# Nanobody variants against shikimate kinase

The target is a shikimate kinase from the Terrabacteria group, and its sequence may cover only one domain of the protein.

Target sequence: MKKIIIIGCPGSGKSTLARRLARLTKLSLFHLDMMNWQVDKTTVATEVFIERQMQVLSQDTWIIDGNYGSTLDLRIKACDTIVFLDYPLDICLEGVKNRIGKVRPDMPWIEESLDQEFVEFIKGFSQTSRPKILNFMKLYPKKTWYQFKSREETELFLKTIKKSFKS

Starting nanobody (VHH, 120 residues): EVQLLESGGGEVQPGGSLRLSCAASGFTSRNYLLSWYRQAPGKQREWVSVITTEGTTKYAESVKGRFTISRDNAKNTLYLQMSSLRAEDTAVYYCARRLFSFDSDPPFSWGQGTLVTVKP

Folding the sequences together gives this model.
């Protein structure tokens, strides 16, 4: 595994998994939120966001974390491995709550409060983003797919990776 | 329920001015961006301007120096002051609210639009 994308519902812990996987594999890690958001709480232009992704995708090895469904096809075509954190909604909502007020390396600024309208957006993940991801799984069956339904499954995966990379 | 209602569109001569307004209601959070977009007939919707809750403004290059975005937080109203209007500014103008969305494409709430026509 050399070109890995990590996707899933907001609050599922993608960034934490990405950092742990980067430590184990020694692959360079890129956060999509850092490509899209600026410190003044605005986003870059869509064209700039796509250009930044293409620059990373052209490299020999990488880990990219983030969902961003409108550009997911670009990343799936370029990757060899997809890790899909497919956790129940309540796990994801708790994850979003637990990151409020914390400095995070995957964001240029601190979330100061839980946004109820963002919570409603997350609740819609199963009707919007999840079907698109499952469709990509059908379209790209020769890619390596890991679909984890629980944090326990994800921890077992990391233990397996740790054994494979330790001599 | 989020509602965005644009007003202030109309017909204007080249070089003229208009002020667009967007009345916003139903927000339960202060974590959002307010933006103007426009769509000319047969073209894709394009970004015009954005303002943050802290007052930082940005503009598309095509309108920079001619348009001014502002907001009145007490009235929950967004404004676009347009001056030196040109034929290429003819479009339906949309107010948009974008949530701070992490890990995902930002979700948008859209108004129904107000038509601006710049006539020769």
């Amino acid at each position: 595994m050399k070109k890995i994308i990590i996707i899933g519902c907001p609050g599922s812990g993608k960034s934490t998994l990405a950092r742990r996987l980067a430590r184990l594999t020694k692959l360079s890690l890129f956060h999509l939120d850092m490509m899209n958001w600026q410190v003044d709480k605005t986003t870059v232009a869509t064209e700039v966001f796509i250009e930044r992704q293409m620059q990373v995708l052209s490299q020999d090895t990488w880990i990219i974390d983030g969902n961003y469904g409108s550009t997911l096809d670009l990343r799936i075509k370029a990757c060899d491995t997809i890790v899909f954190l497919d956790y129940p909604l309540d796990i994801c909502l708790e994850g979003v709550k637990n990151r409020i007020g914390k400095v995070r390396p995957d964001m240029p600024w601190i979330e100061e409060s839980l946004d109820q309208e963002f919570v409603e957006f997350i609740k819609g993940f199963s009707q919007t983003s999840r079907p698109k991801i499952l469709n990509f799984m059908k379209l790209y069956p020769k890619k390596t797919w890991y679909q984890f339904k629980s944090r326990e499954e994800t921890e077992l995966f990391l233990k397996t990776i740790k054994k494979s990379f330790k001599s | 329920e989020v509602q965005l209602l644009e007003s202030g569109g109309g017909e204007v001569q080249p070089g003229g001015s208009l002020r667009l307004s967007c009345a916003a209601s139903g927000f339960t959070s202060r974590n959002y961006l307010l933006s103007w977009y426009r769509q000319a007939p047969g073209k894709q919707r394009e970004w015009v301007s954005v303002i943050t809750t802290e007052g930082t403004t940005k503009y598309a290059e095509s309108v920079k120096g001619r348009f001014t975005i502002s907001r009145d937080n007490a009235k929950n109203t967004l404004y676009l002051q347009m001056s030196s209007l040109r034929a290429e500014d003819t479009a339906v103008y949309y107010c948009a609210r974008r949530l701070f969305s992490f890990d995902s494409d930002p979700p948008f709430s859209w108004g129904q639009g107000t038509l601006v026509t710049v006539k020769p």

The site spans helices and loops of the target. It combines aromatic residues (W37, W109, F118, F121) with basic ones (K14, K41, R99) and acidic ones (D33, D40, D115, E117). Residues are numbered sequentially along each chain, not by an antibody scheme. All structures and effects on binding are computed, so they are presumably reasonable estimates but are not measurements.

Trial 1. R97N, in CDR3, is predicted to be damaging relative to the starting design. The binder's arginine forms a salt bridge with target E117, which the shorter, neutral asparagine cannot reproduce. The variant has no reliable placement on the target, so the lost charge pair is a likely cause but an inferred one.

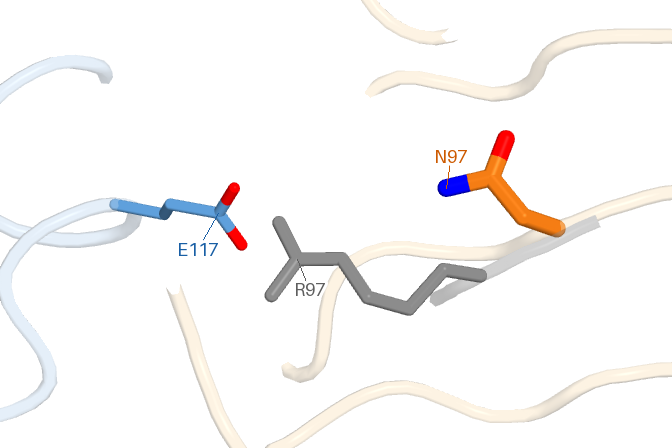
R97N beside target E117, with the old side chain in gray, the new one in orange and the target in blue. In every panel, a dashed line is a polar contact in that particular model; the text counts only contacts that most of the models share.

Trial 2. T28Y, in CDR1, ranks worse than the start. The threonine only grazes target E117, and with tyrosine the modelled complex becomes uncertain. A large ring may be hard to fit at this edge, though no contact demonstrates it.

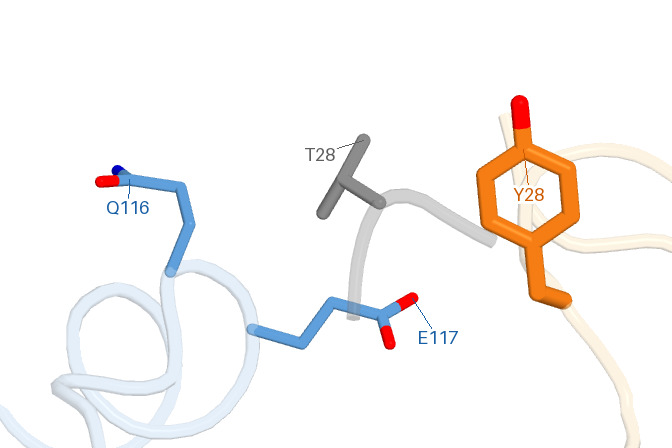
T28Y laid onto the earlier design's pose, with target Q116 and E117.

Trial 3. T28H, at the same CDR1 position, is computed to be unfavorable. The light touch on target E117 again gives way to an uncertain binding mode. Both ring-bearing replacements fare poorly, which may mean that threonine suits the shape of the loop.

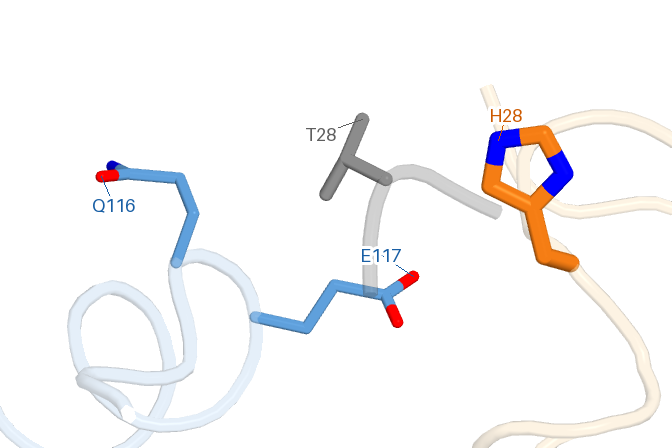
T28H superimposed on the earlier design's pose, near target Q116 and E117.

Trial 4. N31E, in CDR1, is predicted to be tolerated, ranking about level with the start. The asparagine brushes target S113 and D115, while the glutamate brushes target K41 and D115 without forming a salt bridge. Elsewhere, binder D103 stops packing against target K14. The mutation is not kept.

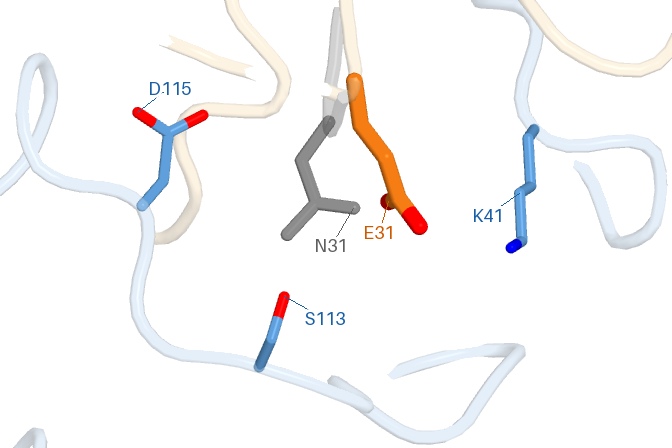
N31E with target K41, S113 and D115.

Trial 5. E54Q, in CDR2, leaves the ranking essentially unchanged. The salt bridge to target K41 is replaced by packing against the same lysine, suggesting that a neutral side chain of similar size serves about as well. The start remains the running best.

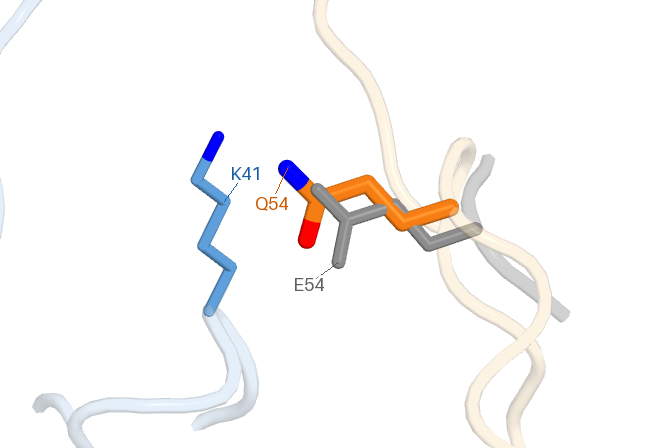
E54Q next to target K41.

Trial 6. T28S in CDR1 and V50M in CDR2 together rank worse. The original residues make only marginal contact, with target E117 and T42 respectively, and the variant cannot be placed with confidence. Either the lost threonine methyl group or the longer methionine could be responsible.

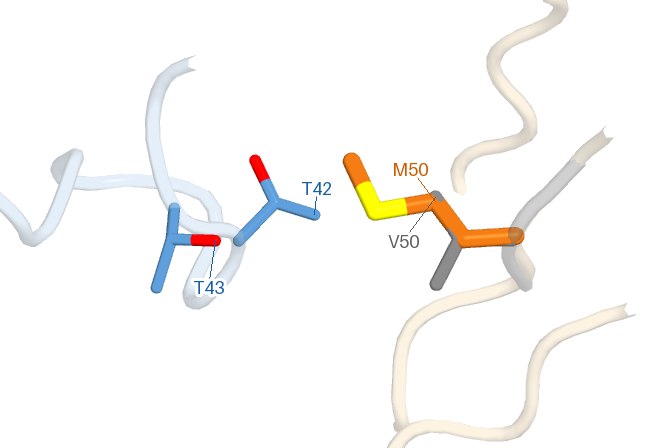
V50M laid onto the earlier design's pose, with target T42 and T43.

Trial 7. F102P, in CDR3, is predicted to be advantageous. Proline lies against the same target residues as phenylalanine: M107, W109, E111 and F118. The neighboring binder D103 gains a hydrogen bond to the backbone of target N67 and loses its packing on target K14. Proline restricts the backbone, so it may hold the loop in a suitable shape while still covering this largely hydrophobic patch. This variant becomes the running best.

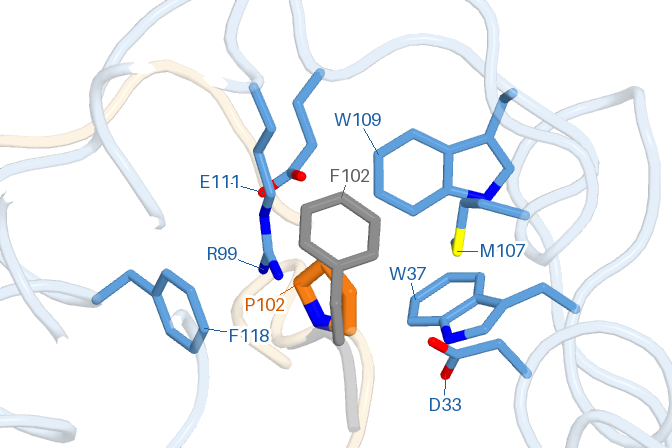
F102P among target residues including M107, W109, E111 and F118.

Trial 8. The CDR2 pair V50Y and T56N is computed to be unfavorable against the new running best. Beforehand, binder V50 just reaches target T42 and binder T56 rests against target D40. Afterwards there is no dependable pose, so crowding by tyrosine cannot be told apart from the loss of threonine packing.

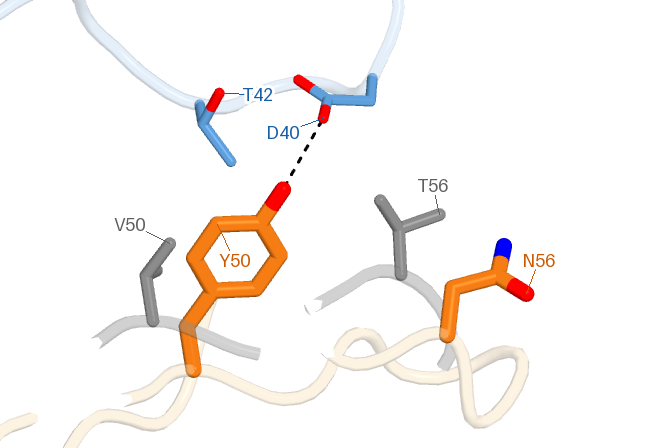
V50Y and T56N with target D40 and T42.

Trial 9. S101A, in CDR3, ranks about the same as the running best and is not carried forward. Alanine sits against target F118 as serine does, so the hydroxyl seems dispensable. Binder D103 loses its backbone-to-backbone hydrogen bond with target N67 at no evident cost.

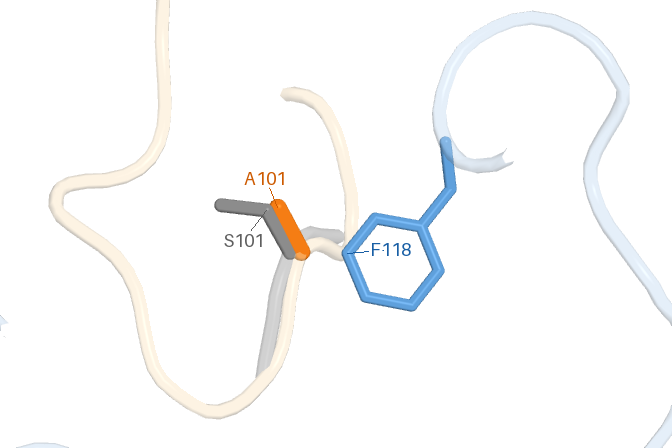
S101A beside target F118.

Trial 10. D103T, in CDR3, is predicted to be damaging. The aspartate forms a salt bridge with target K14 and hydrogen bonds with target D33 and N67, although its charge lies close to that of D33. The threonine variant yields no trustworthy complex. A negative charge facing the lysine is probably worth more than the nearby repulsion costs.

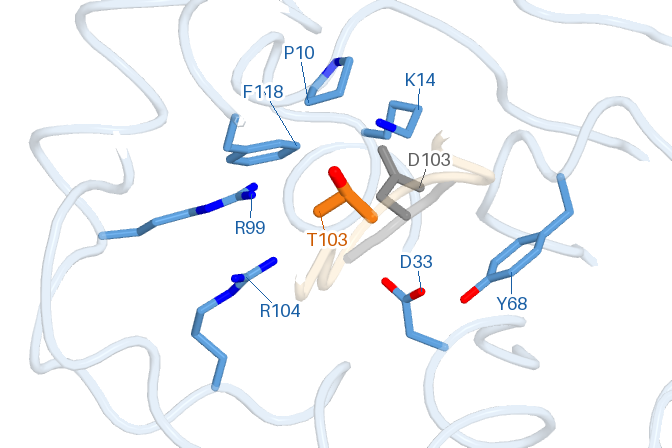
D103T among target residues including P10, K14, D33 and R99.

Trial 11. The CDR3 mutation S104G is computed to be roughly neutral. Serine packs against target F121, whereas glycine only skims target D33, N67 and Y68. Binder P106 takes up contact with target F121, and binder L33 and D103 gain packing on target W37 and P10 respectively. A backbone hydrogen bond to target N67 and packing on target S70 are lost. These shifts may cancel, and the running best keeps serine.

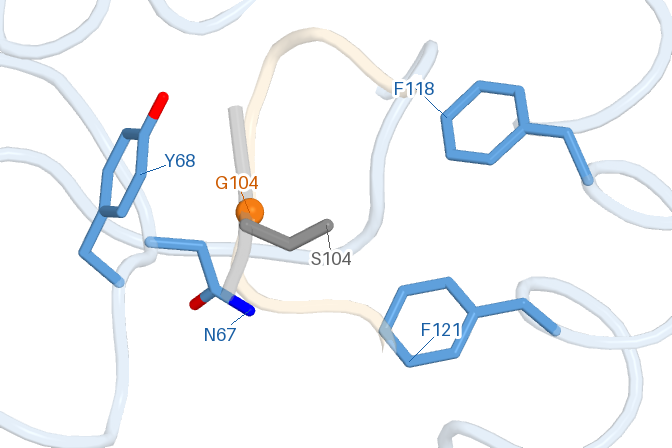
S104G with target N67, Y68, F118 and F121.

Trial 12. L33A, in CDR1, ranks worse. Leucine rests on target T42, while the much smaller alanine scarcely reaches target K41 and T42. Binder S29 also loses its hold on target D115 and E117. New contacts from binder Y32, V50 and T52 apparently do not compensate, suggesting that the leucine's bulk helps to seat the loop.

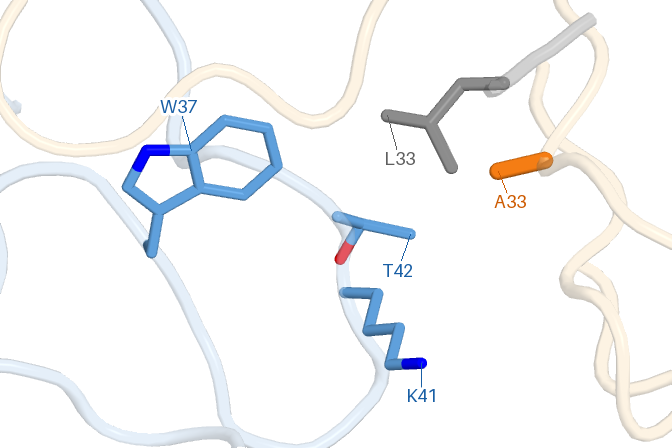
L33A with target W37, K41 and T42.

Trial 13. F100R, in CDR3, ranks far better and joins P102 in the running best. Arginine packs against target W37, K41 and W109, just as phenylalanine does. Elsewhere, binder P106 gains contact with target F121, while binder K58 loses packing on target T42 and binder D103 loses its backbone pairing with target N67. These small changes do not explain so large a gain. One possibility is that the positive guanidinium group interacts favorably with the electron-rich tryptophan rings.

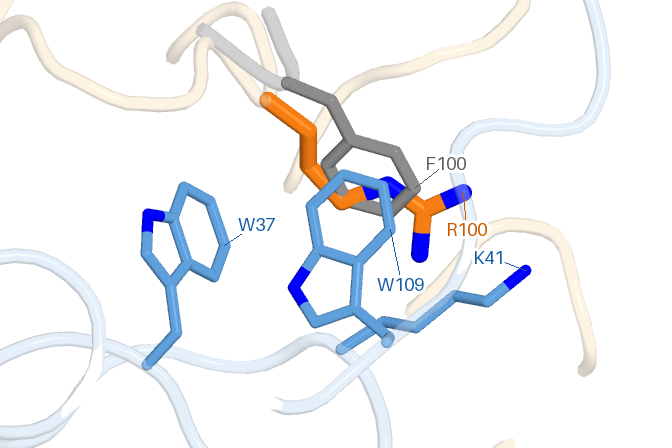
F100R with target W37, K41 and W109.

Trial 14. S29R, in CDR1, is computed to be unfavorable. Serine hydrogen bonds to target D115 and lies against target E117, but arginine finds no lasting contact despite those nearby acids. Added packing by binder Y32 and K58 does not make up the difference. A short polar side chain seems to fit here better than a long one of complementary charge.

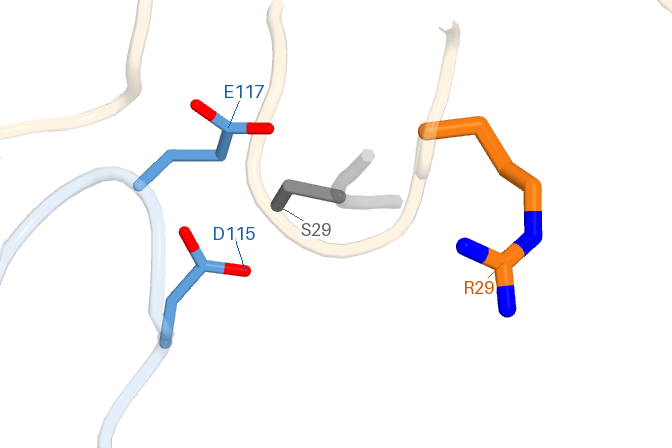
S29R near target D115 and E117.

Trial 15. Combining L33V in CDR1 with T56A in CDR2 is predicted to be severely damaging. The leucine and threonine pack against target T42 and D40 respectively, and shortening both leaves the binding mode unresolved. The result agrees with the cost of L33A, but the share of each mutation is unknown.

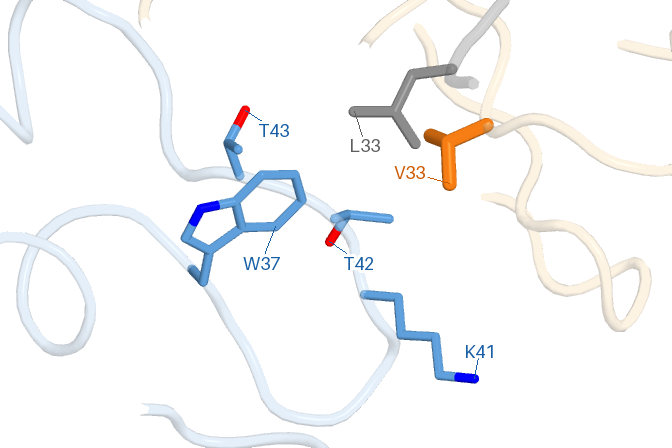
L33V with target W37, K41, T42 and T43.

Trial 16. S101T and D103E, both in CDR3, are together computed to be favorable, and both enter the running best. Threonine keeps the contact with target F118 and adds target F121. Glutamate retains the salt bridge to target K14, adds another to target R99 and hydrogen bonds to the backbone of target G11. Its own backbone pairs with target N67 and Y68, and its charge no longer crowds target D33. Binder R98 also gains a hydrogen bond and packing with target T43, and binder P107 replaces P106 against target F121. The longer acid plausibly reaches the basic pocket more easily, but neither mutation is tested alone.

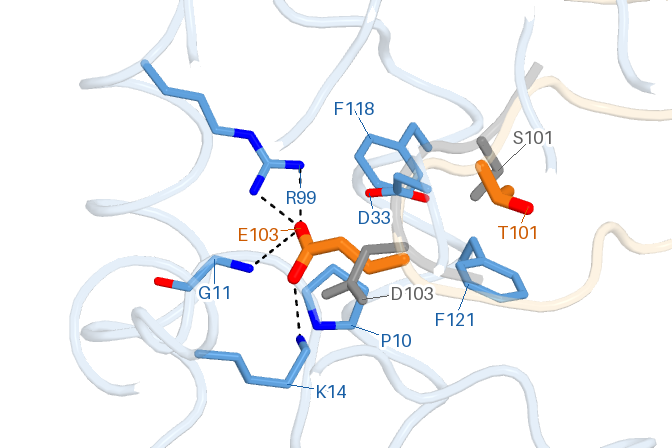
D103E and S101T with target P10, G11, K14, D33, R99, F118 and F121.

Trial 17. P102F with E103D, restoring two starting residues in CDR3, ranks worse. Phenylalanine spreads onto target D33, W37 and P108 but leaves target F118. Aspartate keeps the salt bridge to target K14 but lacks the links to target R99 and G11. Binder R98 lets go of target T43, and binder T101 loses target F121 while gaining a backbone hydrogen bond to target W37. The outcome fits the earlier preference for proline, so the shorter acid cannot be singled out.

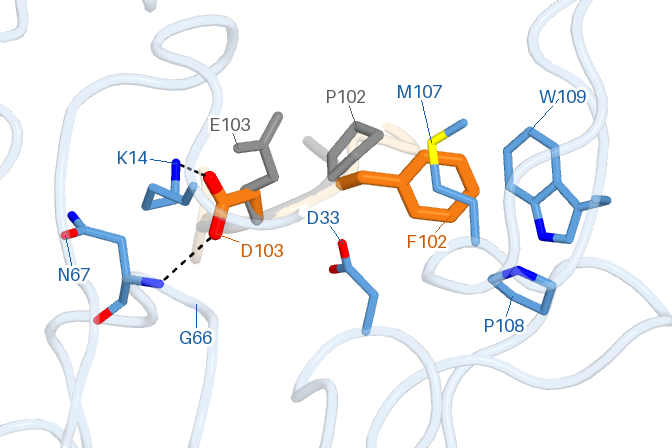
E103D and P102F among target residues including K14, D33, N67, M107 and W109.

Trial 18. R98Q, in CDR3, is computed to be strongly unfavorable. Arginine both hydrogen bonds to target T43 and packs against it, and with glutamine no convincing pose emerges. Its reach or charge may be needed for that contact, or to support the conformation of the loop.

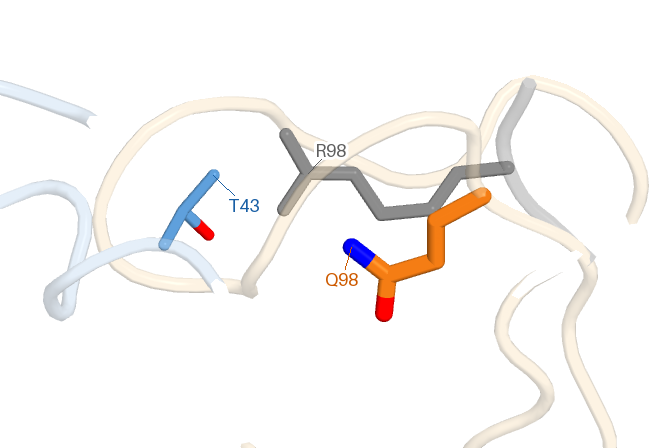
R98Q laid onto the earlier design's pose, with target T43.

The best design overall comes from trial 16 and carries F100R, S101T, F102P and D103E. It ranks far better than the start, and its interface is predicted with confidence.

Final sequence: EVQLLESGGGEVQPGGSLRLSCAASGFTSRNYLLSWYRQAPGKQREWVSVITTEGTTKYAESVKGRFTISRDNAKNTLYLQMSSLRAEDTAVYYCARRLRTPESDPPFSWGQGTLVTVKP

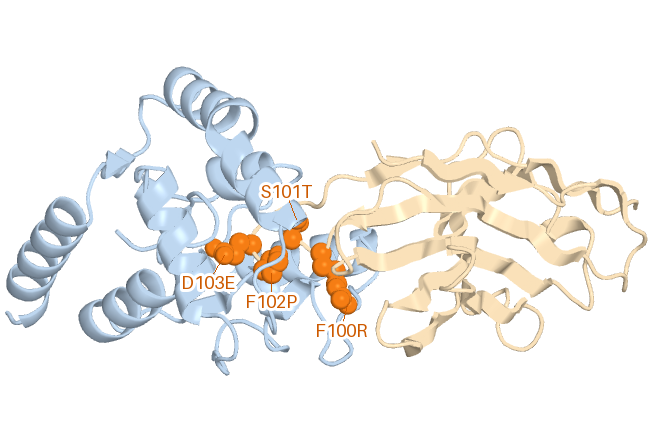
The whole final complex, with the target in pale blue, the binder in pale orange and the side chains that differ from the start as orange spheres.

Against this target, the predictions favor an interface carried mainly by CDR3. They prefer arginine at binder position 100, against target W37 and W109, and proline at 102, on the patch around target M107 and F118. Position 103 is best served by an acid facing target K14 and R99, with glutamate ranking highest in combination with threonine at 101. Binder R97 and R98, which meet target E117 and T43, are both preferred to the neutral amides tried in their place.

Around this core, the predictions favor a small hydrogen-bonding residue at binder position 29, the bulk of leucine at 33 and threonine at 28. Keeping binder V50 and T56 looks prudent, though the evidence comes only from paired mutations. Binder positions 31, 54 and 104 accept the replacements tried. The changes to avoid are rings at 28, a long basic side chain at 29, a shortened side chain at 33 and loss of charge at 97, 98 or 103.